# Fitting a nanobody to a DUF7344 protein

The surface this nanobody covers belongs to a DUF7344 domain-containing protein from Natrialbaceae. It is mostly helical, with a hydrophobic patch bordered by an arginine-rich stretch and several acidic side chains.

Target sequence: MIHTDSDSGPLSLDELFGLLAQRRRRYVLYELRDRDHVDVRELAVAIVARETNDPPDNVPEERIERVSIRLHHNDLPMLHDAKLLEYDERQGDVSASTYFELVEKYLEVAEEDEDGTSLS

Starting nanobody: QVQLQESGGGLVQAGGSLRLSCAASAALSSLSGVGWYRQAPGKERAAAAAAIGRNATIAADSVKGRFTISRDNAKNTVYLQMNSLKPEDTAVYYCAAATRYSDDNFYWGQGTQVTVSS

Here is the predicted structure of the unmutated complex.
């Protein structure tokens, strides 16, 4: 019998929800599943496009800059520290890590909800 | 900005069931994620169950198979169905939510006491 306080994975539910409760962080992980490697600007463009339902070439530069700043200072370090991605801060490069598989099943279900319409 | 109000707590004997409710002041579609936390006497608050979408739900190992998070969008209400309750489930239960547009802070309810007698 497995004890209730034993978690064999690297992330507790507290850590998982703390990371994944924010839509912006889920969007980061969706992009890495699809592309394996992105730079921070490409990631910010993709995220803004999802948030606004606009084509990537139609997203405002100011929004891209704001999201890039949040990604660099907060989201990417958090996801890196949780080992869900690799973030090279100097080069601005982001890639998936081995532990990405631990959250993939939740992301697949959540993405279906987010790619259609927001939960109304 | 989002107000959360829990209800449904109380005294129940071991093996029993309770359903907790969390009424939100905003549409559930404006929430990026919702969860239920609990704080047992002398322990830190810990997540029990969470939803990051309509169907993407996660439960802590200690409650897996026994607790189910769900939602009713028409009532702007999130639920925690608790079955096969044990004395160790005794805690104050808190509803928490993240919005799609806010920073990383969660909005919290006031808490509702669940007491499971042996």
């Amino acid at each position: 019998m497995i004890h209730t306080d034993s978690d064999s994975g690297p992330l507790s539910l507290d850590e998982l929800f703390g990371l994944l409760a924010q839509r912006r962080r889920r969007y980061v992980l969706y992009e890495l599943r699809d592309r394996d490697h992105v730079d921070v600007r490409e990631l910010a463009v993709a995220i803004v496009a999802r948030e606004t339902n606009d084509p990537p070439d139609n997203v405002p530069e100011e929004r891209i800059e704001r999201v890039s700043i949040r990604l660099h200072h907060n989201d990417l370090p958090m996801l890196h520290d949780a080992k869900l991605l690799e973030y090279d801060e100097r080069q601005g490069d982001v890639s998936a890590s081995t532990y990405f598989e631990l959250v993939e099943k939740y992301l697949e279900v959540a993405e279906e909800d987010e790619d259609g319409t927001s939960l109304s | 900005q989002v107000q959360l109000q829990e209800s449904g707590g109380g005294l129940v004997q071991a093996g029993g069931s309770l359903r907790l409710s969390c009424a939100a002041s905003a549409a559930l579609s404006s929430l990026s994620g919702v969860g239920w936390y609990r704080q047992a006497p002398g322990k830190e608050r810990a997540a029990a169950a969470a939803a990051i979408g309509r169907n993407a739900t996660i439960a802590a190992d200690s409650v897996k198979g026994r607790f189910t998070i769900s939602r009713d969008n028409a009532k702007n209400t999130v639920y925690l169905q608790m079955n096969s309750l044990k004395p160790e489930d005794t805690a104050v239960y808190y509803c928490a939510a993240a919005t799609r547009y806010s920073d990383d802070n969660f909005y919290w309810g006031q808490g509702t006491q669940v007491t499971v007698s042996s």

Numbering runs sequentially along each chain and follows no antibody scheme. Nothing here has been tested at the bench: both the structures and the changes in binding are computed.

At the start, the nanobody's Tyr37, Ala50, Ile52 and Phe106 gather around the target's Phe17. CDR1 meets target Ala21, Gln22 and Arg26, CDR2 reaches the helix bearing target Asp113, and Asp104 in CDR3 forms a salt bridge with target Arg25. Each trial is compared with the baseline, the best design so far.

## 1. Ile58→Leu

Ile58→Leu, in CDR2, is expected to enhance affinity. Isoleucine rests against the target's Leu13 and Tyr106; leucine keeps both and also reaches target Leu16. The two side chains are the same size, but leucine branches farther from the backbone, which probably suits the shape of this hydrophobic cluster. Leu58 joins the baseline.

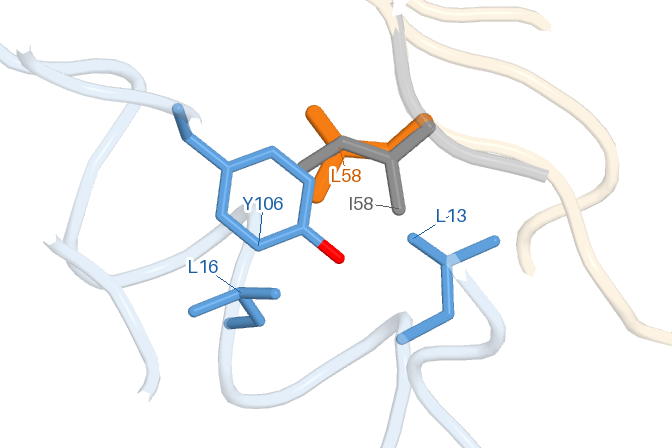
Ile58→Leu beside target Leu13, Leu16 and Tyr106, with the old side chain in gray, the new one in orange and the target's residues in blue. Dashes in these pictures mark polar contacts in a single prediction; the text counts only contacts that most of the models share.

## 2. Gly35→Glu

The CDR1 edit Gly35→Glu gives a far poorer predicted binder. Glycine only grazes the target's Phe17, and with glutamate the nanobody can no longer be placed reliably on the target. A long, charged side chain probably finds neither room nor enough water so near that aromatic ring. Gly35 stays.

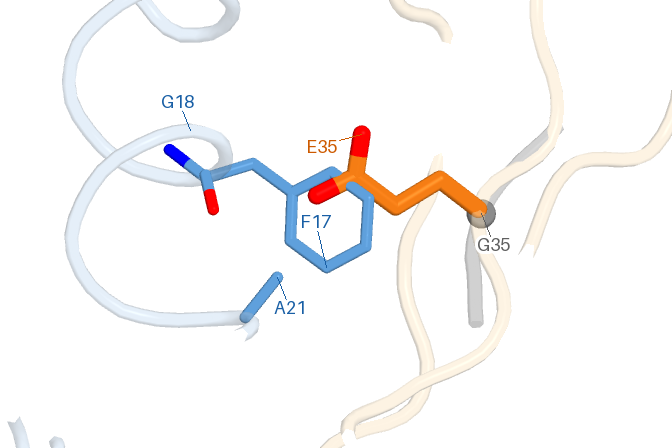
Gly35→Glu laid onto the earlier design's pose, with target Phe17, Gly18 and Ala21.

## 3. Phe106→Tyr

In CDR3, Phe106→Tyr is expected to reduce affinity. Phenylalanine lies against the target's Phe17 and Ala21. Tyrosine keeps these, adds target Gly18 and Gln22, and hydrogen-bonds to the target's Gly18 backbone and Arg25. Meanwhile, the nanobody's Ile52 loses touch with Phe17. The new bonds may not repay that loss and the cost of stripping water from a hydroxyl, so the baseline keeps Phe106.

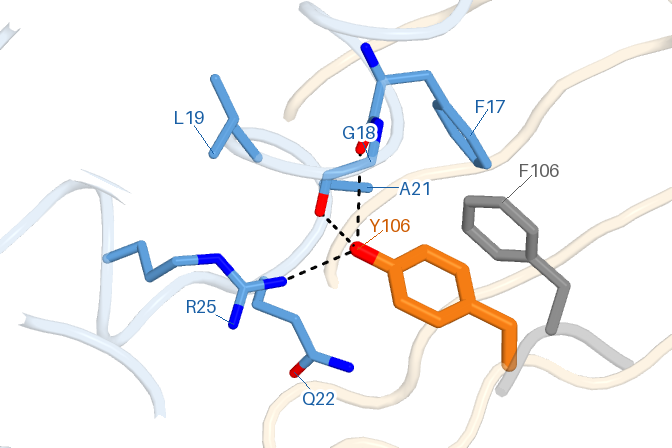
Phe106→Tyr with target Phe17, Gly18, Leu19, Ala21, Gln22 and Arg25.

## 4. Leu28→Phe and Val34→Pro

Made together in CDR1, Leu28→Phe and Val34→Pro are expected to reduce affinity sharply. In the baseline, Val34 contacts the target's Leu119 and Leu28 just brushes it; the variant has no dependable binding geometry. Proline could distort the backbone, or phenylalanine could crowd the loop, but this trial cannot separate the two. Both are dropped.

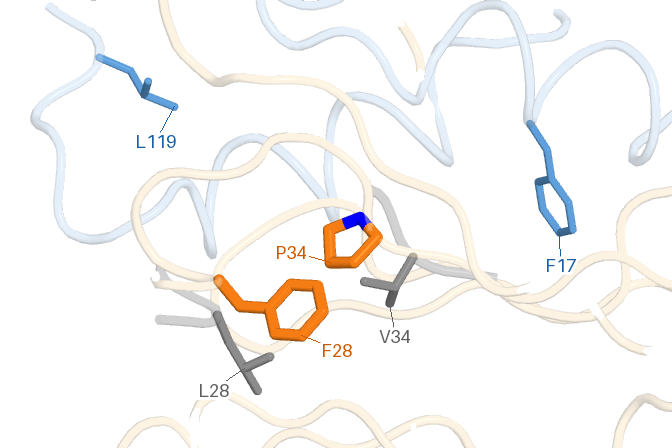
Val34→Pro and Leu28→Phe with target Phe17 and Leu119.

## 5. Asn55→Gly

With Asn55→Gly in CDR2, the nanobody is a poorer predicted binder. The backbone hydrogen bond to the target's Asp113 survives, while framework Asp61 moves away from the like-charged target Asp7. These contacts do not explain the decline, though glycine's flexibility may loosen the loop. Asn55 is retained.

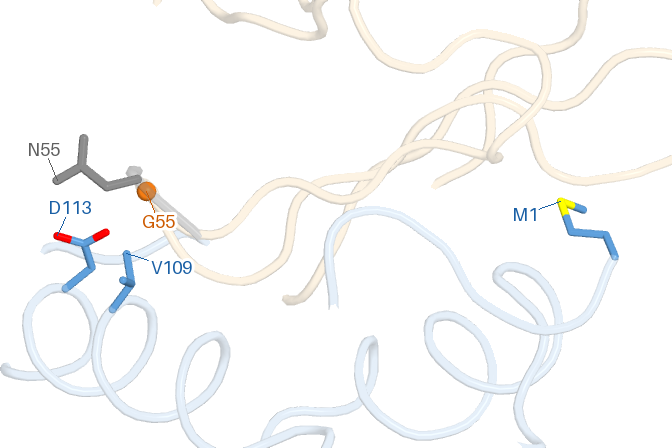
Asn55→Gly with target Met1, Val109 and Asp113.

## 6. Ser32→Thr

Ser32→Thr, in CDR1, leaves predicted affinity about the same. Threonine preserves serine's hydrogen bonds with the target's Ala21 and Arg26. It trades a bond to the backbone of target Arg23 for simple contact and loses target Gln22, while the nanobody's Arg100 stops leaning on Arg23. The extra methyl seems merely to rearrange this edge, and Ser32 remains.

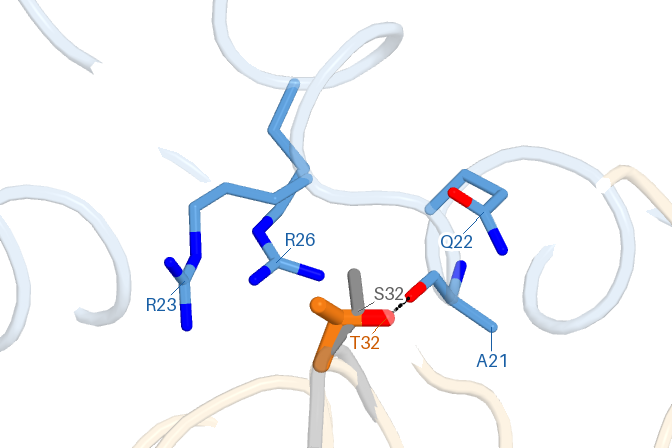
Ser32→Thr with target Ala21, Gln22, Arg23 and Arg26.

## 7. Thr99→Ile

Little change in affinity is expected from Thr99→Ile in CDR3. A glancing contact with the target's Gln22 becomes a hydrogen bond from the nanobody backbone, and nanobody Tyr101 now meets target Glu51. The isoleucine side chain itself finds no partner, which may be why it adds no clear benefit. The edit is not kept.

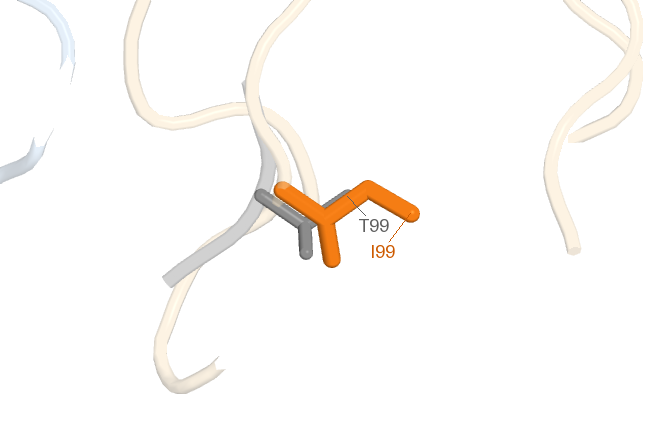
Thr99→Ile, with no target residue close enough to be drawn.

## 8. Ala56→Tyr

Ala56→Tyr, in CDR2, makes a poorer predicted binder. Alanine sits against the target's Val109 and Ala110. Tyrosine keeps Val109, reaches target Tyr106 and gains a backbone hydrogen bond to target Asp113, but both it and the nanobody's Ile52 lose Ala110. The bulky ring may keep the loop from settling closely on the helix. Ala56 stays.

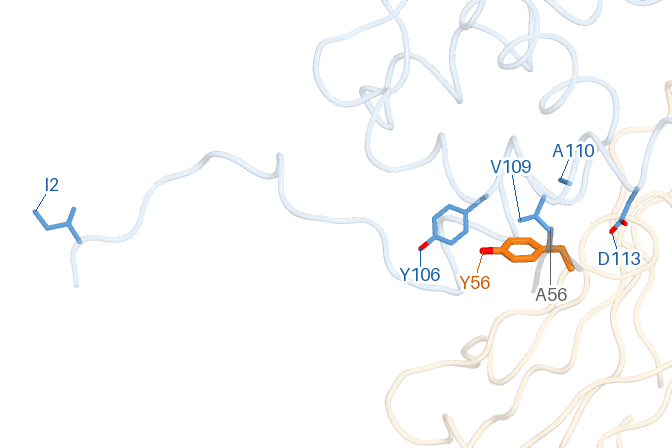
Ala56→Tyr with target Ile2, Tyr106, Val109, Ala110 and Asp113.

## 9. Ile52→Leu and Arg100→Ile

Combining Ile52→Leu in CDR2 with Arg100→Ile in CDR3 is expected to enhance affinity. Leu52 holds on to the target's Phe17, Leu20 and Arg26, gives up Ala110, and adds a backbone hydrogen bond to Arg26. Nearby, the backbone of nanobody Ala56 bonds to target Asp113.

Ile100 lies against the target's Arg23 as arginine did, but without bringing positive charges together. Either relief of that repulsion or a better-seated CDR2 could account for the gain, so neither edit can claim it alone. Both enter the baseline.

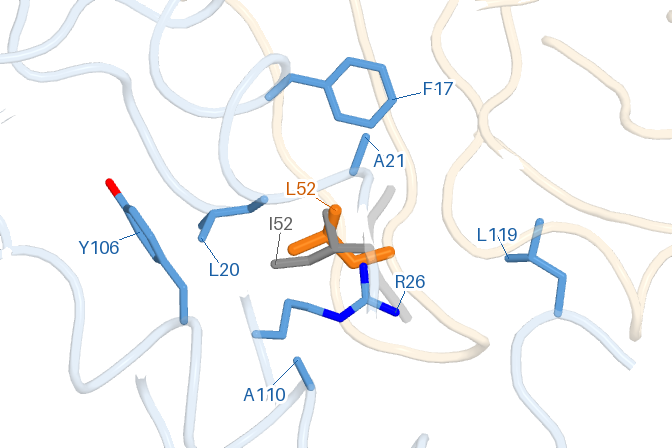
Ile52→Leu with target Phe17, Leu20, Ala21, Arg26, Tyr106, Ala110 and Leu119.

## 10. Val34→Thr

After Val34→Thr in CDR1, predicted affinity is essentially unchanged. Valine's contact with the target's Leu119 gives way to a faint one with Phe17, and nanobody Leu52 picks up target Ala110. Threonine has nearly the shape of valine, and the contact with the target's tail appears to matter little. The baseline keeps Val34.

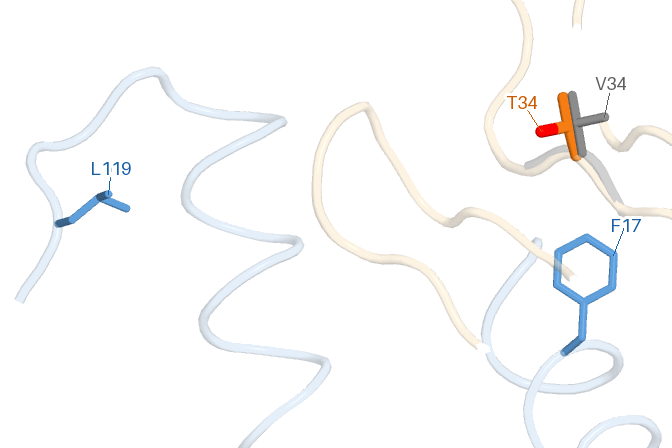
Val34→Thr with target Phe17 and Leu119.

## 11. Gly53→Thr

The CDR2 edit Gly53→Thr yields a better predicted binder. Glycine only skims the target's Asp113, Ser118 and Leu119. Threonine fits against target Ala110, Asp113 and Glu114 and hydrogen-bonds to Asp113, which nanobody Asn55 now rests against too.

In exchange, the nanobody's Val34 and Asn73 let go of the target's tail, and its Ala56 loses the bond to Asp113. Filling space beside the acidic helix with a small hydrogen-bond donor apparently outweighs these losses. Thr53 is carried forward.

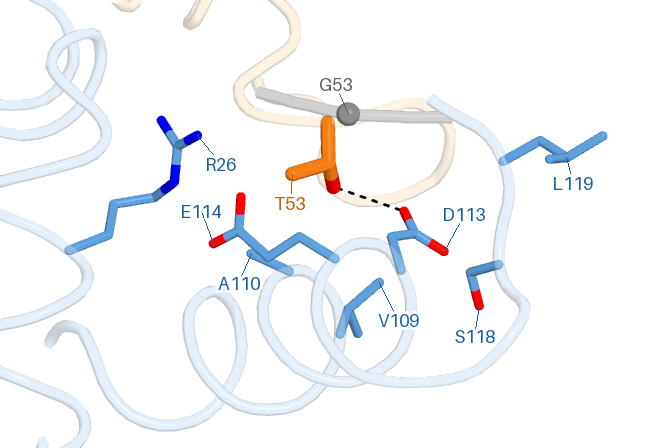
Gly53→Thr with target Arg26, Val109, Ala110, Asp113, Glu114, Ser118 and Leu119.

## 12. Leu52→Arg

Leu52→Arg, in CDR2, is expected to reduce affinity greatly. Leucine nestles among the target's Phe17, Leu20 and Arg26, whereas the arginine variant yields no trustworthy complex. The likely problem is a positive charge forced into a hydrophobic site right beside a target arginine. The edit is discarded.

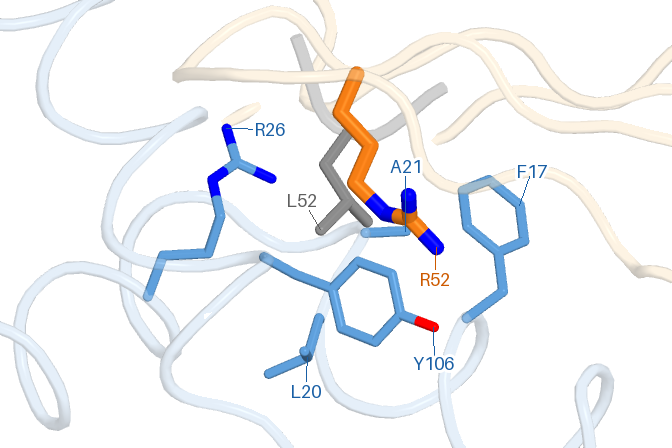
Leu52→Arg laid onto the earlier design's pose, with target Phe17, Leu20, Ala21, Arg26 and Tyr106.

## 13. Asp103→Glu

Asp103→Glu, in CDR3, gives a comparable predicted binder. Aspartate hardly reaches the target's Gln22 and Arg70. The longer glutamate forms salt bridges with target Arg24 and Arg70, and its backbone bonds to Gln22. Surface salt bridges compete with water and restrain flexible side chains, which may cancel their benefit here. Asp103 remains.

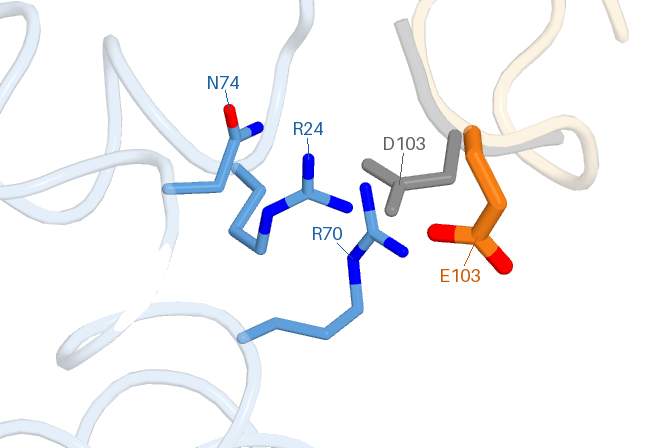
Asp103→Glu with target Arg24, Arg70 and Asn74.

## 14. Leu52→Phe

With Leu52→Phe in CDR2, the design is a poorer predicted binder. The ring keeps leucine's contacts with the target's Phe17, Leu20 and Arg26 and extends to Leu16, but the backbone hydrogen bond to Arg26 disappears. The larger side chain may nudge the backbone out of place, suggesting that shape matters here as well as hydrophobicity. Leu52 stays.

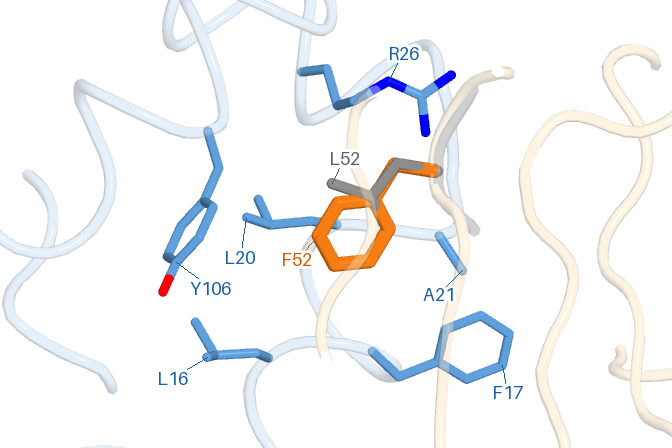
Leu52→Phe with target Leu16, Phe17, Leu20, Ala21, Arg26 and Tyr106.

## 15. Ser29→Tyr

In CDR1, Ser29→Tyr has no clear effect on predicted affinity. Although Ser29 touches the target's tail in the starting design, it has no stable partner in the baseline, and tyrosine finds none either. Nanobody Asp104 loses a salt bridge to target Arg70 at no evident cost. The edit is set aside.

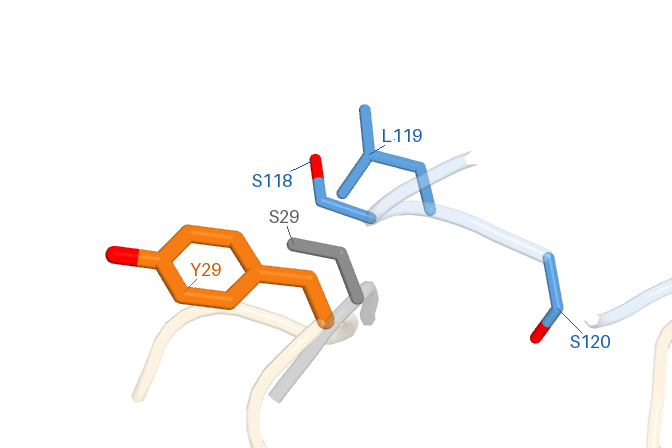
Ser29→Tyr with target Ser118, Leu119 and Ser120.

## 16. Arg54→Val

Arg54→Val, in CDR2, is expected to leave affinity much as it is. Both residues hydrogen-bond to the target's Asp113 through their backbone, which probably explains why such different side chains serve equally well. The baseline retains Arg54.

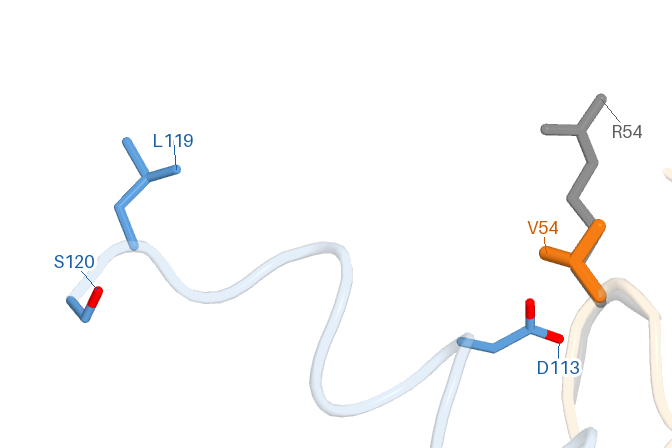
Arg54→Val with target Asp113, Leu119 and Ser120.

## 17. Thr53→Asn and Asn55→Asp

The CDR2 pair Thr53→Asn and Asn55→Asp is expected to reduce affinity. Asn53 bonds to the backbone of the target's Ala110 but loses Glu114, and neither new side chain hydrogen-bonds to target Asp113 as the old ones did. Asp55 also sets a negative charge beside that aspartate. A new salt bridge from nanobody Arg54 to Asp113 seems not to compensate. Either edit could be responsible, and neither is kept.

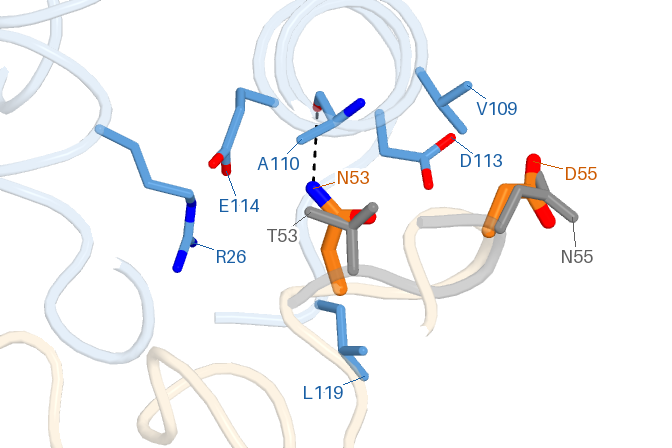
Thr53→Asn and Asn55→Asp with target Arg26, Val109, Ala110, Asp113, Glu114 and Leu119.

## 18. Thr53→Asn and Phe106→Leu

Thr53→Asn in CDR2, paired with Phe106→Leu in CDR3, produces a poorer predicted binder. Threonine's hold on the acidic helix dwindles to a light touch on target Glu114. Leu106 keeps the target's Phe17 but loses Ala21, and nanobody Leu52 slips off Phe17. Both regions appear to loosen, though without the single edits the blame cannot be divided. The baseline stands.

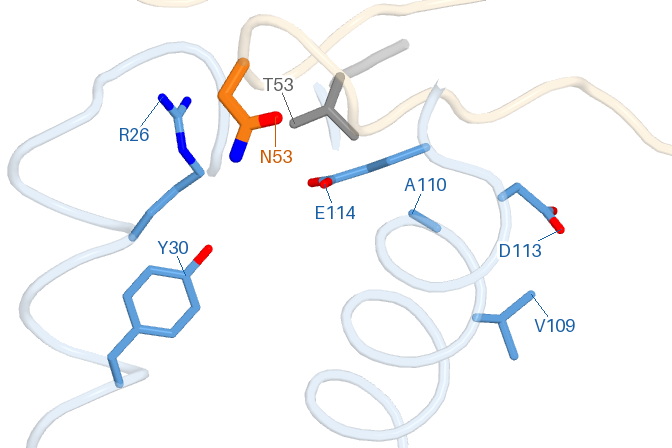
Thr53→Asn with target Arg26, Tyr30, Val109, Ala110, Asp113 and Glu114.

## The resulting design

The best design overall is: QVQLQESGGGLVQAGGSLRLSCAASAALSSLSGVGWYRQAPGKERAAAAAALTRNATLAADSVKGRFTISRDNAKNTVYLQMNSLKPEDTAVYYCAAATIYSDDNFYWGQGTQVTVSS

It carries Ile52→Leu, Gly53→Thr, Ile58→Leu and Arg100→Ile, and is a far better predicted binder than the starting nanobody.

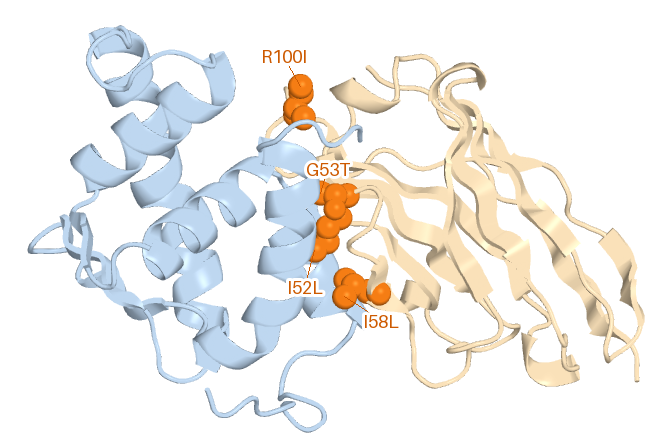
The whole final complex, with the target in pale blue, the nanobody in pale orange and the side chains that differ from the start as orange spheres.

## What this target wants from a binder

The predictions favor a closely fitted hydrophobic center. Nanobody Leu52 and Phe106, along with the unvaried Tyr37 and Ala50, surround the target's Phe17, while Leu58 covers target Leu13 and Tyr106. Beside target Asp113, they favor compact, neutral hydrogen-bond donors, as in nanobody Thr53 and Asn55. An uncharged residue at nanobody position 100 may suit target Arg23, although that edit is never tried alone.

On the nanobody, the predictions argue against charge at positions 35 and 52, aromatic bulk at 52 and 56, a hydroxyl on the ring at 106 and glycine at 55. The edits tried at its positions 29, 32, 54, 99 and 103 make little difference, even when they add salt bridges. What the predictions reward is a side chain that suits its space and leaves the packing around the target's Phe17 intact.